A nanobody against the UPF0235 protein LCM4573_19250

The target was LCM4573_19250, a small protein of the UPF0235 family from Pseudomonadota, and the sequence used may represent only one domain of it. The binding site combined its N-terminal segment with a neighboring strand and the C-terminal helix. The binder was a nanobody of 118 residues, numbered sequentially along its chain. All structures and binding changes described here were predicted by computation, not observed in experiments.

Target sequence: MSRPYSRQSDHVRLSIRLTPNARRDGFDEIEIGADGEAYLKARVTEVPEGGKANKALIVLLAGKLKRPKSSISILSGETARKKILRIDGDPEEIMERLEAALRG

Starting nanobody sequence: QVKLEESGGGLVQAGGSLRLSCAASGRTFNILIMGWFRQTPGKERELVAAIFIRIDSTHYADSVKGRFTISRDNAKSTVYLQMNSLKPEDTAVYYCAAADYDPEKNYWGPGTQVTVSS

Predicted structure:
């Protein structure tokens, strides 16, 4: 069964589907795609070119999770809409903040 | 450390309804997702419905949208699948599944048979 986020020893892995050029930054719902993979949908106002959307995503996550931008990195999908991110820190705290942000 | 037990399967006529239950016991605190898969002989298990426990978000396979509803009981670690307007094509073994936020911890129930007669 696919997970949108998972616990590691000192970090969380988070699967994102990013929509650039949106009207506002934010998280949307979790989606299971046609490939059977689960993703957290996120949107940013920035354009995709030059890594701008990626930087905006990291800023959005840092704000929502109350963590430094330096604790967040892209593990895969740097040029793709579907990405896997690493979020360093206490995994339980990170997941609780993620869940609170998603409950809206 | 999590045990899943399904109930509610059986024989039903086409157009009928059944309600499946999946009770989870043990260390259930870290469960992110519970759901239902089904399997017919000679085919791969297919996802039917899932619920993301911590945020109450649901997902359904296209073949069951509008007919099946997944829900949970907050007072118990129990997930339900209400199956309405059943078709012979819905005949399968239905398995409850759960995923912990640890990517190595996946749990399956023993399965319950659903048979839809024409």
């Amino acid at each position: 069964m696919s997970r949108p986020y998972s616990r590691q020893s000192d970090h969380v892995r988070l699967s994102i589907r990013l929509t650039p050029n949106a009207r506002r930054d934010g998280f949307d719902e979790i989606e299971i795609g046609a490939d059977g993979e689960a993703y957290l949908k996120a949107r940013v106002t920035e354009v995709p070119e030059g890594g701008k959307a990626n930087k905006a995503l990291i800023v959005l996550l840092a704000g929502k999770l109350k963590r430094p931008k330096s604790s967040i990195s892209i593990l895969s999908g740097e040029t793709a809409r579907k990405k896997i991110l690493r979020i360093d820190g206490d995994p339980e705290e990170i997941m609780e903040r993620l869940e609170a942000a998603l409950r809206g | 450390q999590v045990k899943l037990e399904e109930s509610g399967g059986g024989l039903v006529q086409a157009g009928g309804s059944l309600r499946l239950s999946c009770a989870a016991s043990g260390r259930t605190f870290n469960i992110l997702i519970m759901g239902w898969f089904r399997q017919t002989p000679g085919k791969e298990r297919e996802l039917v419905a899932a619920i993301f426990i911590r945020i109450d978000s649901t997902h359904y396979a296209d073949s069951v949208k509008g007919r099946f509803t997944i829900s949970r009981d907050n007072a118990k670690s129990t997930v339900y699948l209400q199956m309405n307007s059943l078709k012979p094509e819905d005949t399968a073994v239905y398995y409850c599944a759960a995923a912990d936020y640890d990517p190595e911890k996946n749990y399956w129930g023993p399965g319950t048979q659903v048979t839809v007669s024409s």

In the starting model, the nanobody's CDR3 ran alongside target residues R3 to R7, making hydrogen bonds largely through its backbone. Target M1 lay among nanobody residues I33, F37 and A99. CDR2 and the adjacent framework covered target P4, I30 and I32, and CDR2 also reached E99, L102 and R103 on the helix. Each design carried one replacement in the best nanobody found up to that point, called the template, and was compared with it. The starting nanobody was the first template.

Binding after I33Y was predicted to be much weaker. In the template, this CDR1 isoleucine rested against target M1, a pairing of two nonpolar side chains. With tyrosine, the complex could not be modelled reliably. A broad, rigid ring may have been hard to accommodate beside the target's N-terminus.

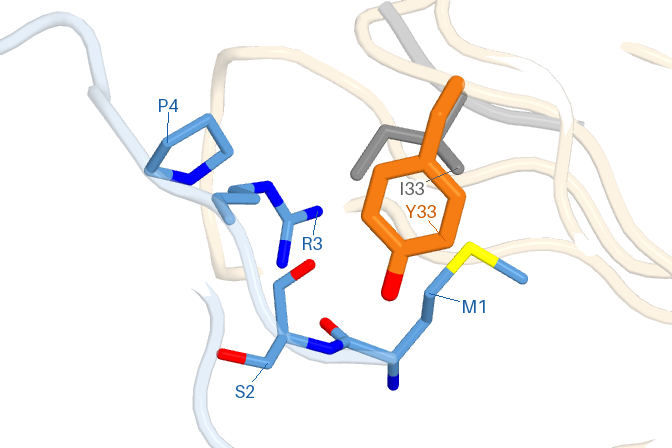
I33Y laid onto the template's pose near target M1, S2, R3 and P4, with the old side chain in gray, the new one in orange and target residues in blue. The close-ups each come from a single predicted structure, whose polar contacts are dashed; a bond that most other predictions lack is treated as absent in the text.

The computed affinity for I33M was severely compromised. Methionine kept the nonpolar character of the isoleucine that touched target M1, but was longer, unbranched and more flexible. In this template it yielded no dependable arrangement of the two proteins, so there were no new contacts from which to explain the loss.

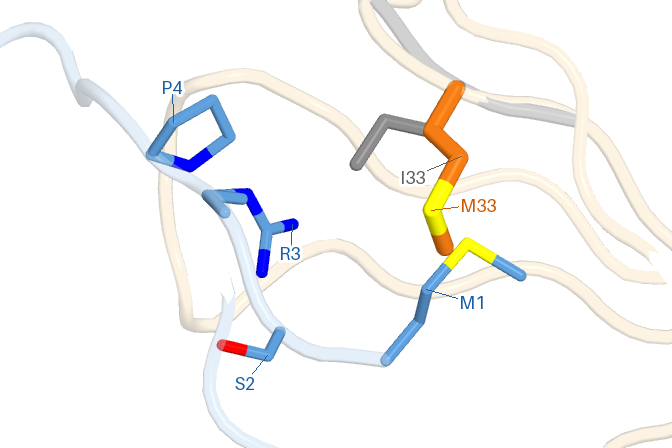
I33M superimposed on the template's pose, with target M1, S2, R3 and P4.

Against the template, I33L was predicted to make the nanobody a far poorer binder. Leucine has the same atoms as isoleucine, with the branch one carbon farther from the backbone, yet the nanobody's position on the target became uncertain. Matching size and hydrophobicity was apparently not enough beside target M1, and the starting nanobody remained the template.

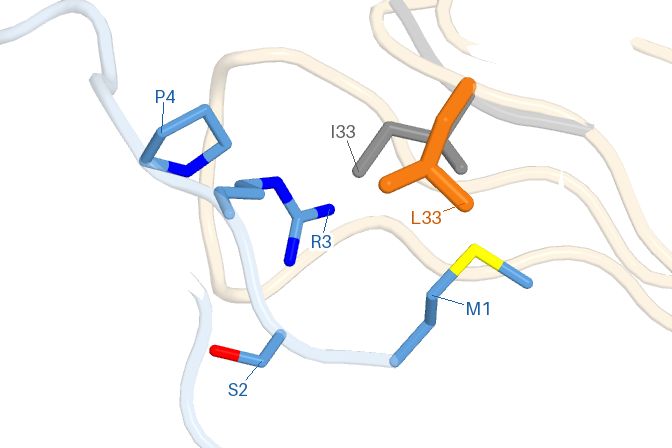
I33L placed in the template's pose beside target M1 through P4.

Binding after D102M, in CDR3, was modelled as weaker. The aspartate had made a hydrogen bond from its backbone to target R3, whereas the methionine lay against target R7. Nanobody L32 and E104 gained contact with R3, but A99 lost it, P103 left target S6, and the backbone hydrogen bond between nanobody Y101 and target R7 disappeared. The new nonpolar contact thus seemed to come at the cost of the loop's alignment with the target strand.

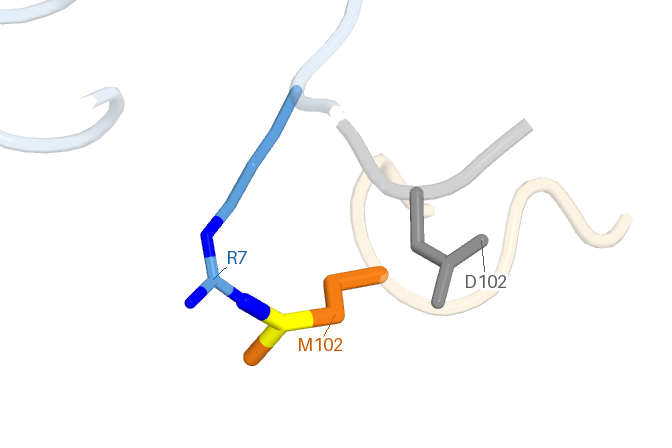
D102M with target R7.

The predicted affinity for P103L fell sharply. This CDR3 proline had sat against target S6, and with leucine no trustworthy complex emerged. Proline restricts the backbone, and it may have held the loop in the shape needed for the hydrogen bonds on either side. Leucine offered more nonpolar surface but no such restraint.

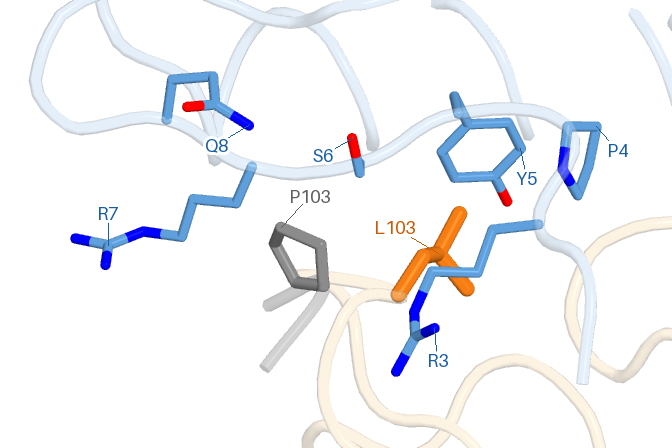
P103L overlaid on the template's pose along target R3 through Q8.

Compared with the template, R54S was predicted to give a better binder. The CDR2 arginine had formed a salt bridge with target E99, while its backbone was hydrogen-bonded to target R103. Serine kept the backbone bond and the contact with E99, exchanging the salt bridge for a hydrogen bond. Nanobody Y101 now also formed a hydrogen bond to E99 and leaned on target Y5, and nanobody L32 reached target R3. Removing a long, positive side chain near R103 may have eased repulsion and left room for Y101 to settle. The R54S design became the template.

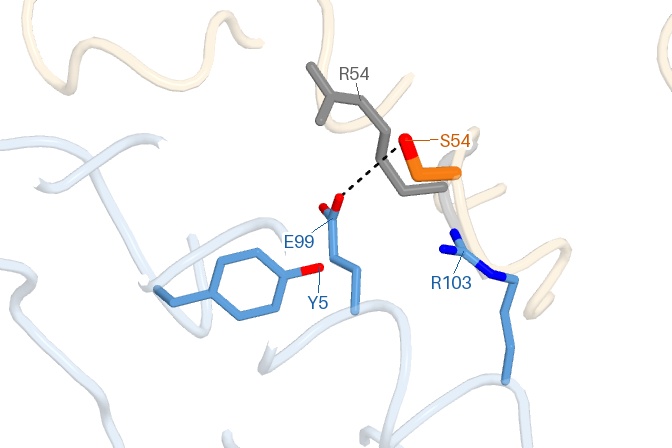
R54S with target Y5, E99 and R103.

Binding after G35D was computed to be far weaker. This CDR1 glycine had only grazed target M1, and the aspartate variant could not be placed on the target with any certainty. The replacement probably put a charged group into the nonpolar space that received the methionine side chain.

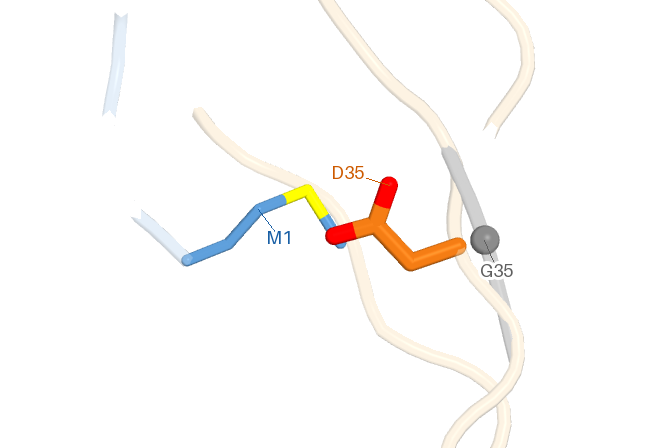
G35D laid onto the template's pose next to target M1.

The expected affinity for D102K was greatly reduced. The template's backbone hydrogen bond from this position to target R3 could not be assessed in the variant, whose binding mode was unresolved. Lysine reversed the charge of a residue facing a segment that contained both R3 and R7. Together with D102M, this suggested that aspartate helped through its charge or by shaping the loop, even though its direct contact used the backbone.

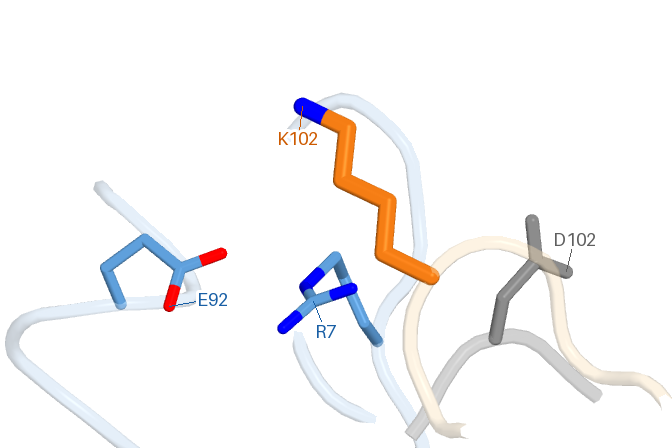
D102K superimposed on the template's pose, with target R7 and E92.

Against the template, G35R was predicted to leave a much poorer binder. The glycine's marginal contact with target M1 gave way to a model too uncertain to interpret. Since both charges had fared badly here, the likely problem was crowding or burial of a charge, whatever its sign. A position with little contact was not necessarily a position with room to spare.

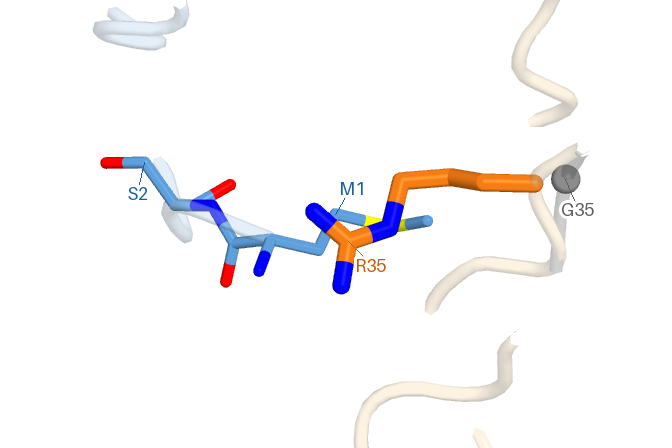
G35R placed in the template's pose near target M1 and S2.

Binding after S54T was predicted to be weaker. Threonine reproduced the serine's interactions, touching target E99 and forming a hydrogen bond to it, with the backbone still bonded to target R103. The contacts therefore did not explain the decline. The extra methyl group may have strained the local fit, consistent with serine also having outperformed the larger arginine.

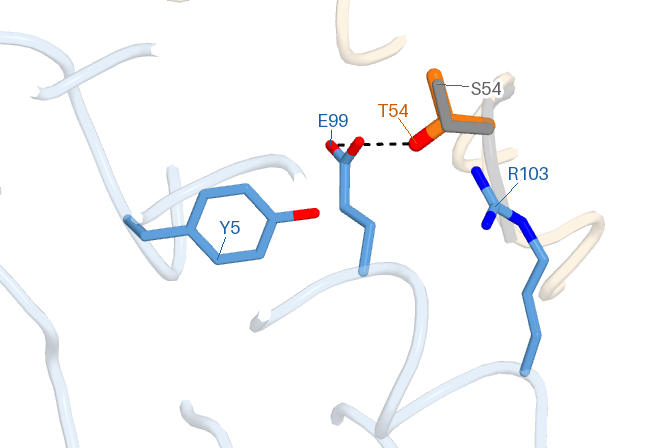
S54T with target Y5, E99 and R103.

The computed affinity for N106D improved. This CDR3 asparagine had made a hydrogen bond to target R3. Aspartate, almost identical in shape but negatively charged, formed a salt bridge with R3 and a hydrogen bond to the backbone of target M1. Elsewhere, nanobody S54 gained a hydrogen bond to target R103, and nanobody I33 lost a contact with R3. The gain plausibly came from supplying a complementary charge where a polar group already met the arginine, without adding bulk. The template now carried R54S/N106D.

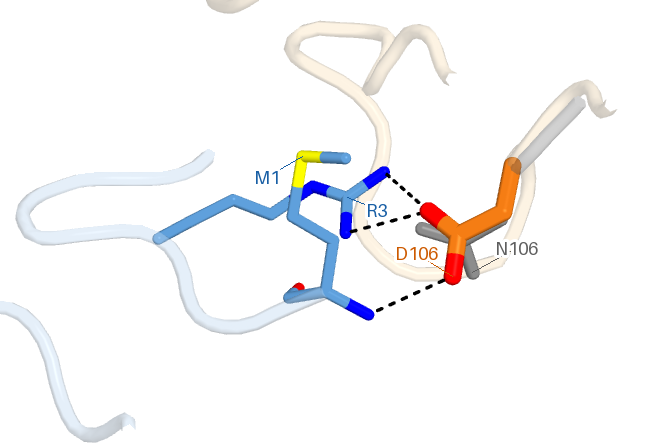
N106D with target M1 and R3.

Relative to this template, I33V was predicted to leave binding about the same. Valine is branched next to the backbone like isoleucine but is one carbon shorter, and it still rested against target M1. The hydrogen bond from nanobody D106 to the M1 backbone was lost, apparently at little cost. With no advantage from the shorter side chain, the template kept isoleucine.

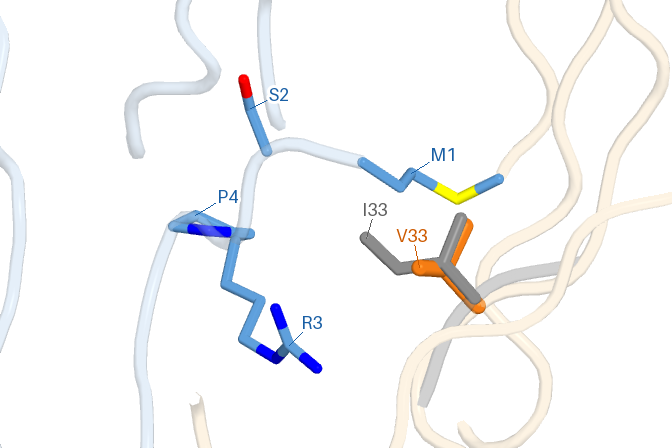
I33V with target M1, S2, R3 and P4.

Binding after I33H was modelled as much weaker. In place of the isoleucine's contact with target M1, no credible interface could be defined. Histidine, like tyrosine before it, introduced a flat ring with polar atoms, which probably suited this nonpolar spot poorly.

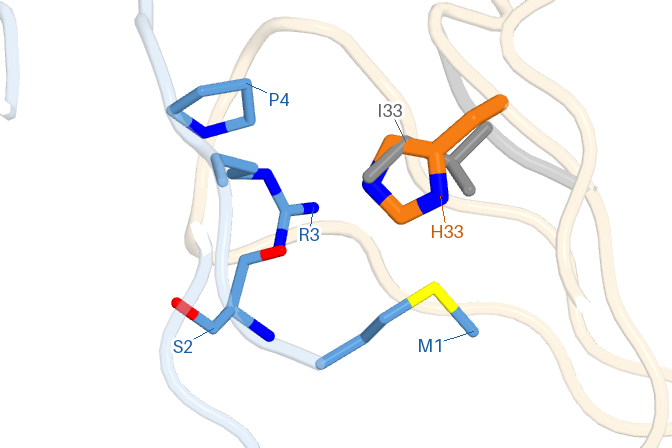
I33H overlaid on the template's pose beside target M1 through P4.

The predicted affinity for I33M, this time in the R54S/N106D template, was improved. The methionine made only slight contact with target M1, less than isoleucine had, but M1 now nestled against nanobody A97, D106 and framework W108. The flexible side chain may have allowed M1 to settle more fully against these residues.

The same replacement had fared very badly in the starting nanobody, so its effect depended on the rest of the sequence. Anchoring of the target's N-terminus by D106 was a possible reason, but the templates also differed at position 54, and no design separated the two influences. I33M was carried forward, making the template I33M/R54S/N106D.

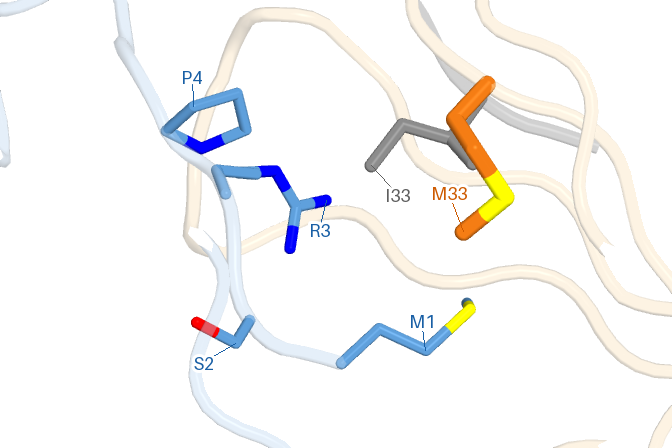
I33M with target M1, S2, R3 and P4.

Against that template, P103V was predicted to produce a far poorer binder. The proline had again been lying against target S6, and with valine the docking was indeterminate. Valine is much closer to proline in size than leucine is, so the result strengthened the inference that the ring and its backbone restraint mattered.

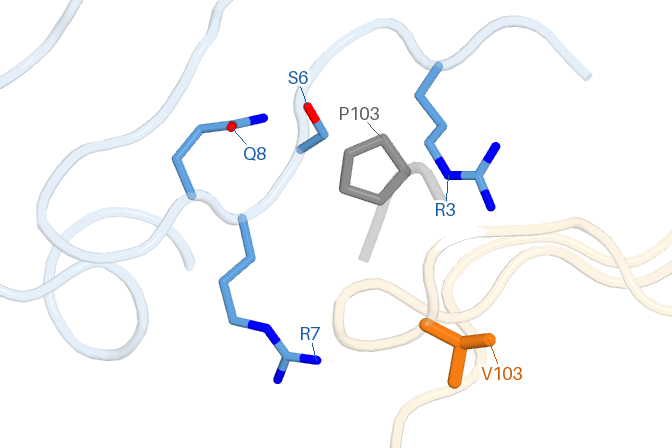
P103V laid onto the template's pose, with target R3, S6, R7 and Q8.

Binding after K105V was expected to be much weaker. This CDR3 lysine made a backbone hydrogen bond to target R3, and its positive charge lay close to target R7. Valine removed that potential repulsion, but no reliable complex resulted. The contacts did not account for the loss, although a side chain branched next to the backbone may have disfavored the loop's conformation.

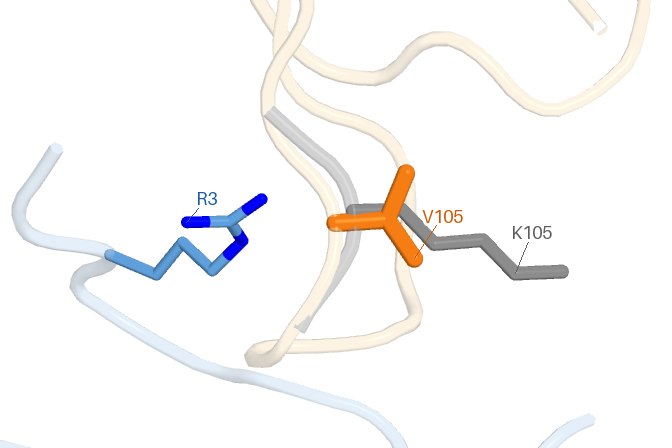
K105V superimposed on the template's pose near target R3.

The best design overall was I33M/R54S/N106D. It was predicted to bind far better than the starting nanobody, and its interface was modelled with confidence.

Final nanobody sequence: QVKLEESGGGLVQAGGSLRLSCAASGRTFNILMMGWFRQTPGKERELVAAIFISIDSTHYADSVKGRFTISRDNAKSTVYLQMNSLKPEDTAVYYCAAADYDPEKDYWGPGTQVTVSS

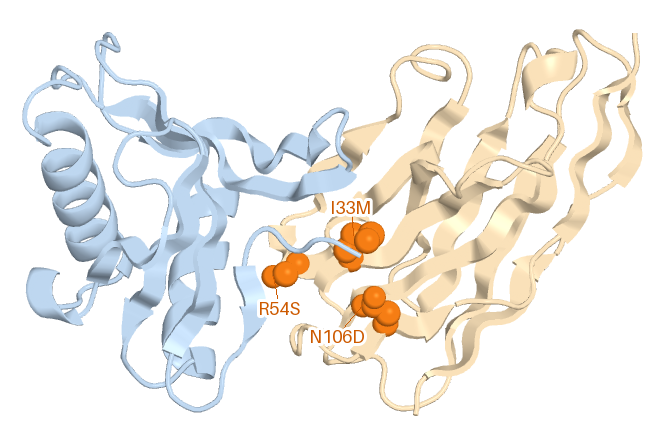
The final complex, with the target in pale blue, the nanobody in pale orange and the side chains that differ from the start as orange spheres.

For this target, the predictions favored a binder that enclosed M1, matched the charge of the N-terminal arginines and met the helix with a small polar group. Target M1 was received by nanobody F37, A97, A99 and W108, with glycine retained at 35. At position 33, methionine did best, but only once S54 and D106 were present; isoleucine and valine were workable, while leucine in the starting nanobody and both aromatic residues were not. Target R3 was best served by aspartate at 106 and by hydrogen bonds from the CDR3 backbone, and target R7 paired with nanobody D100 and the backbone of Y101. Target E99 favored serine at 54 over arginine or threonine, with Y101 as a further hydrogen-bond partner. Nanobody L47, F52, I55 and H59 covered the nonpolar patch of target P4, I30, I32 and L102, although they were never varied. The predictions argued against charged side chains at 35 and, for every replacement tried, against disturbing D102, P103 or K105, which appeared to hold CDR3 in shape along the target.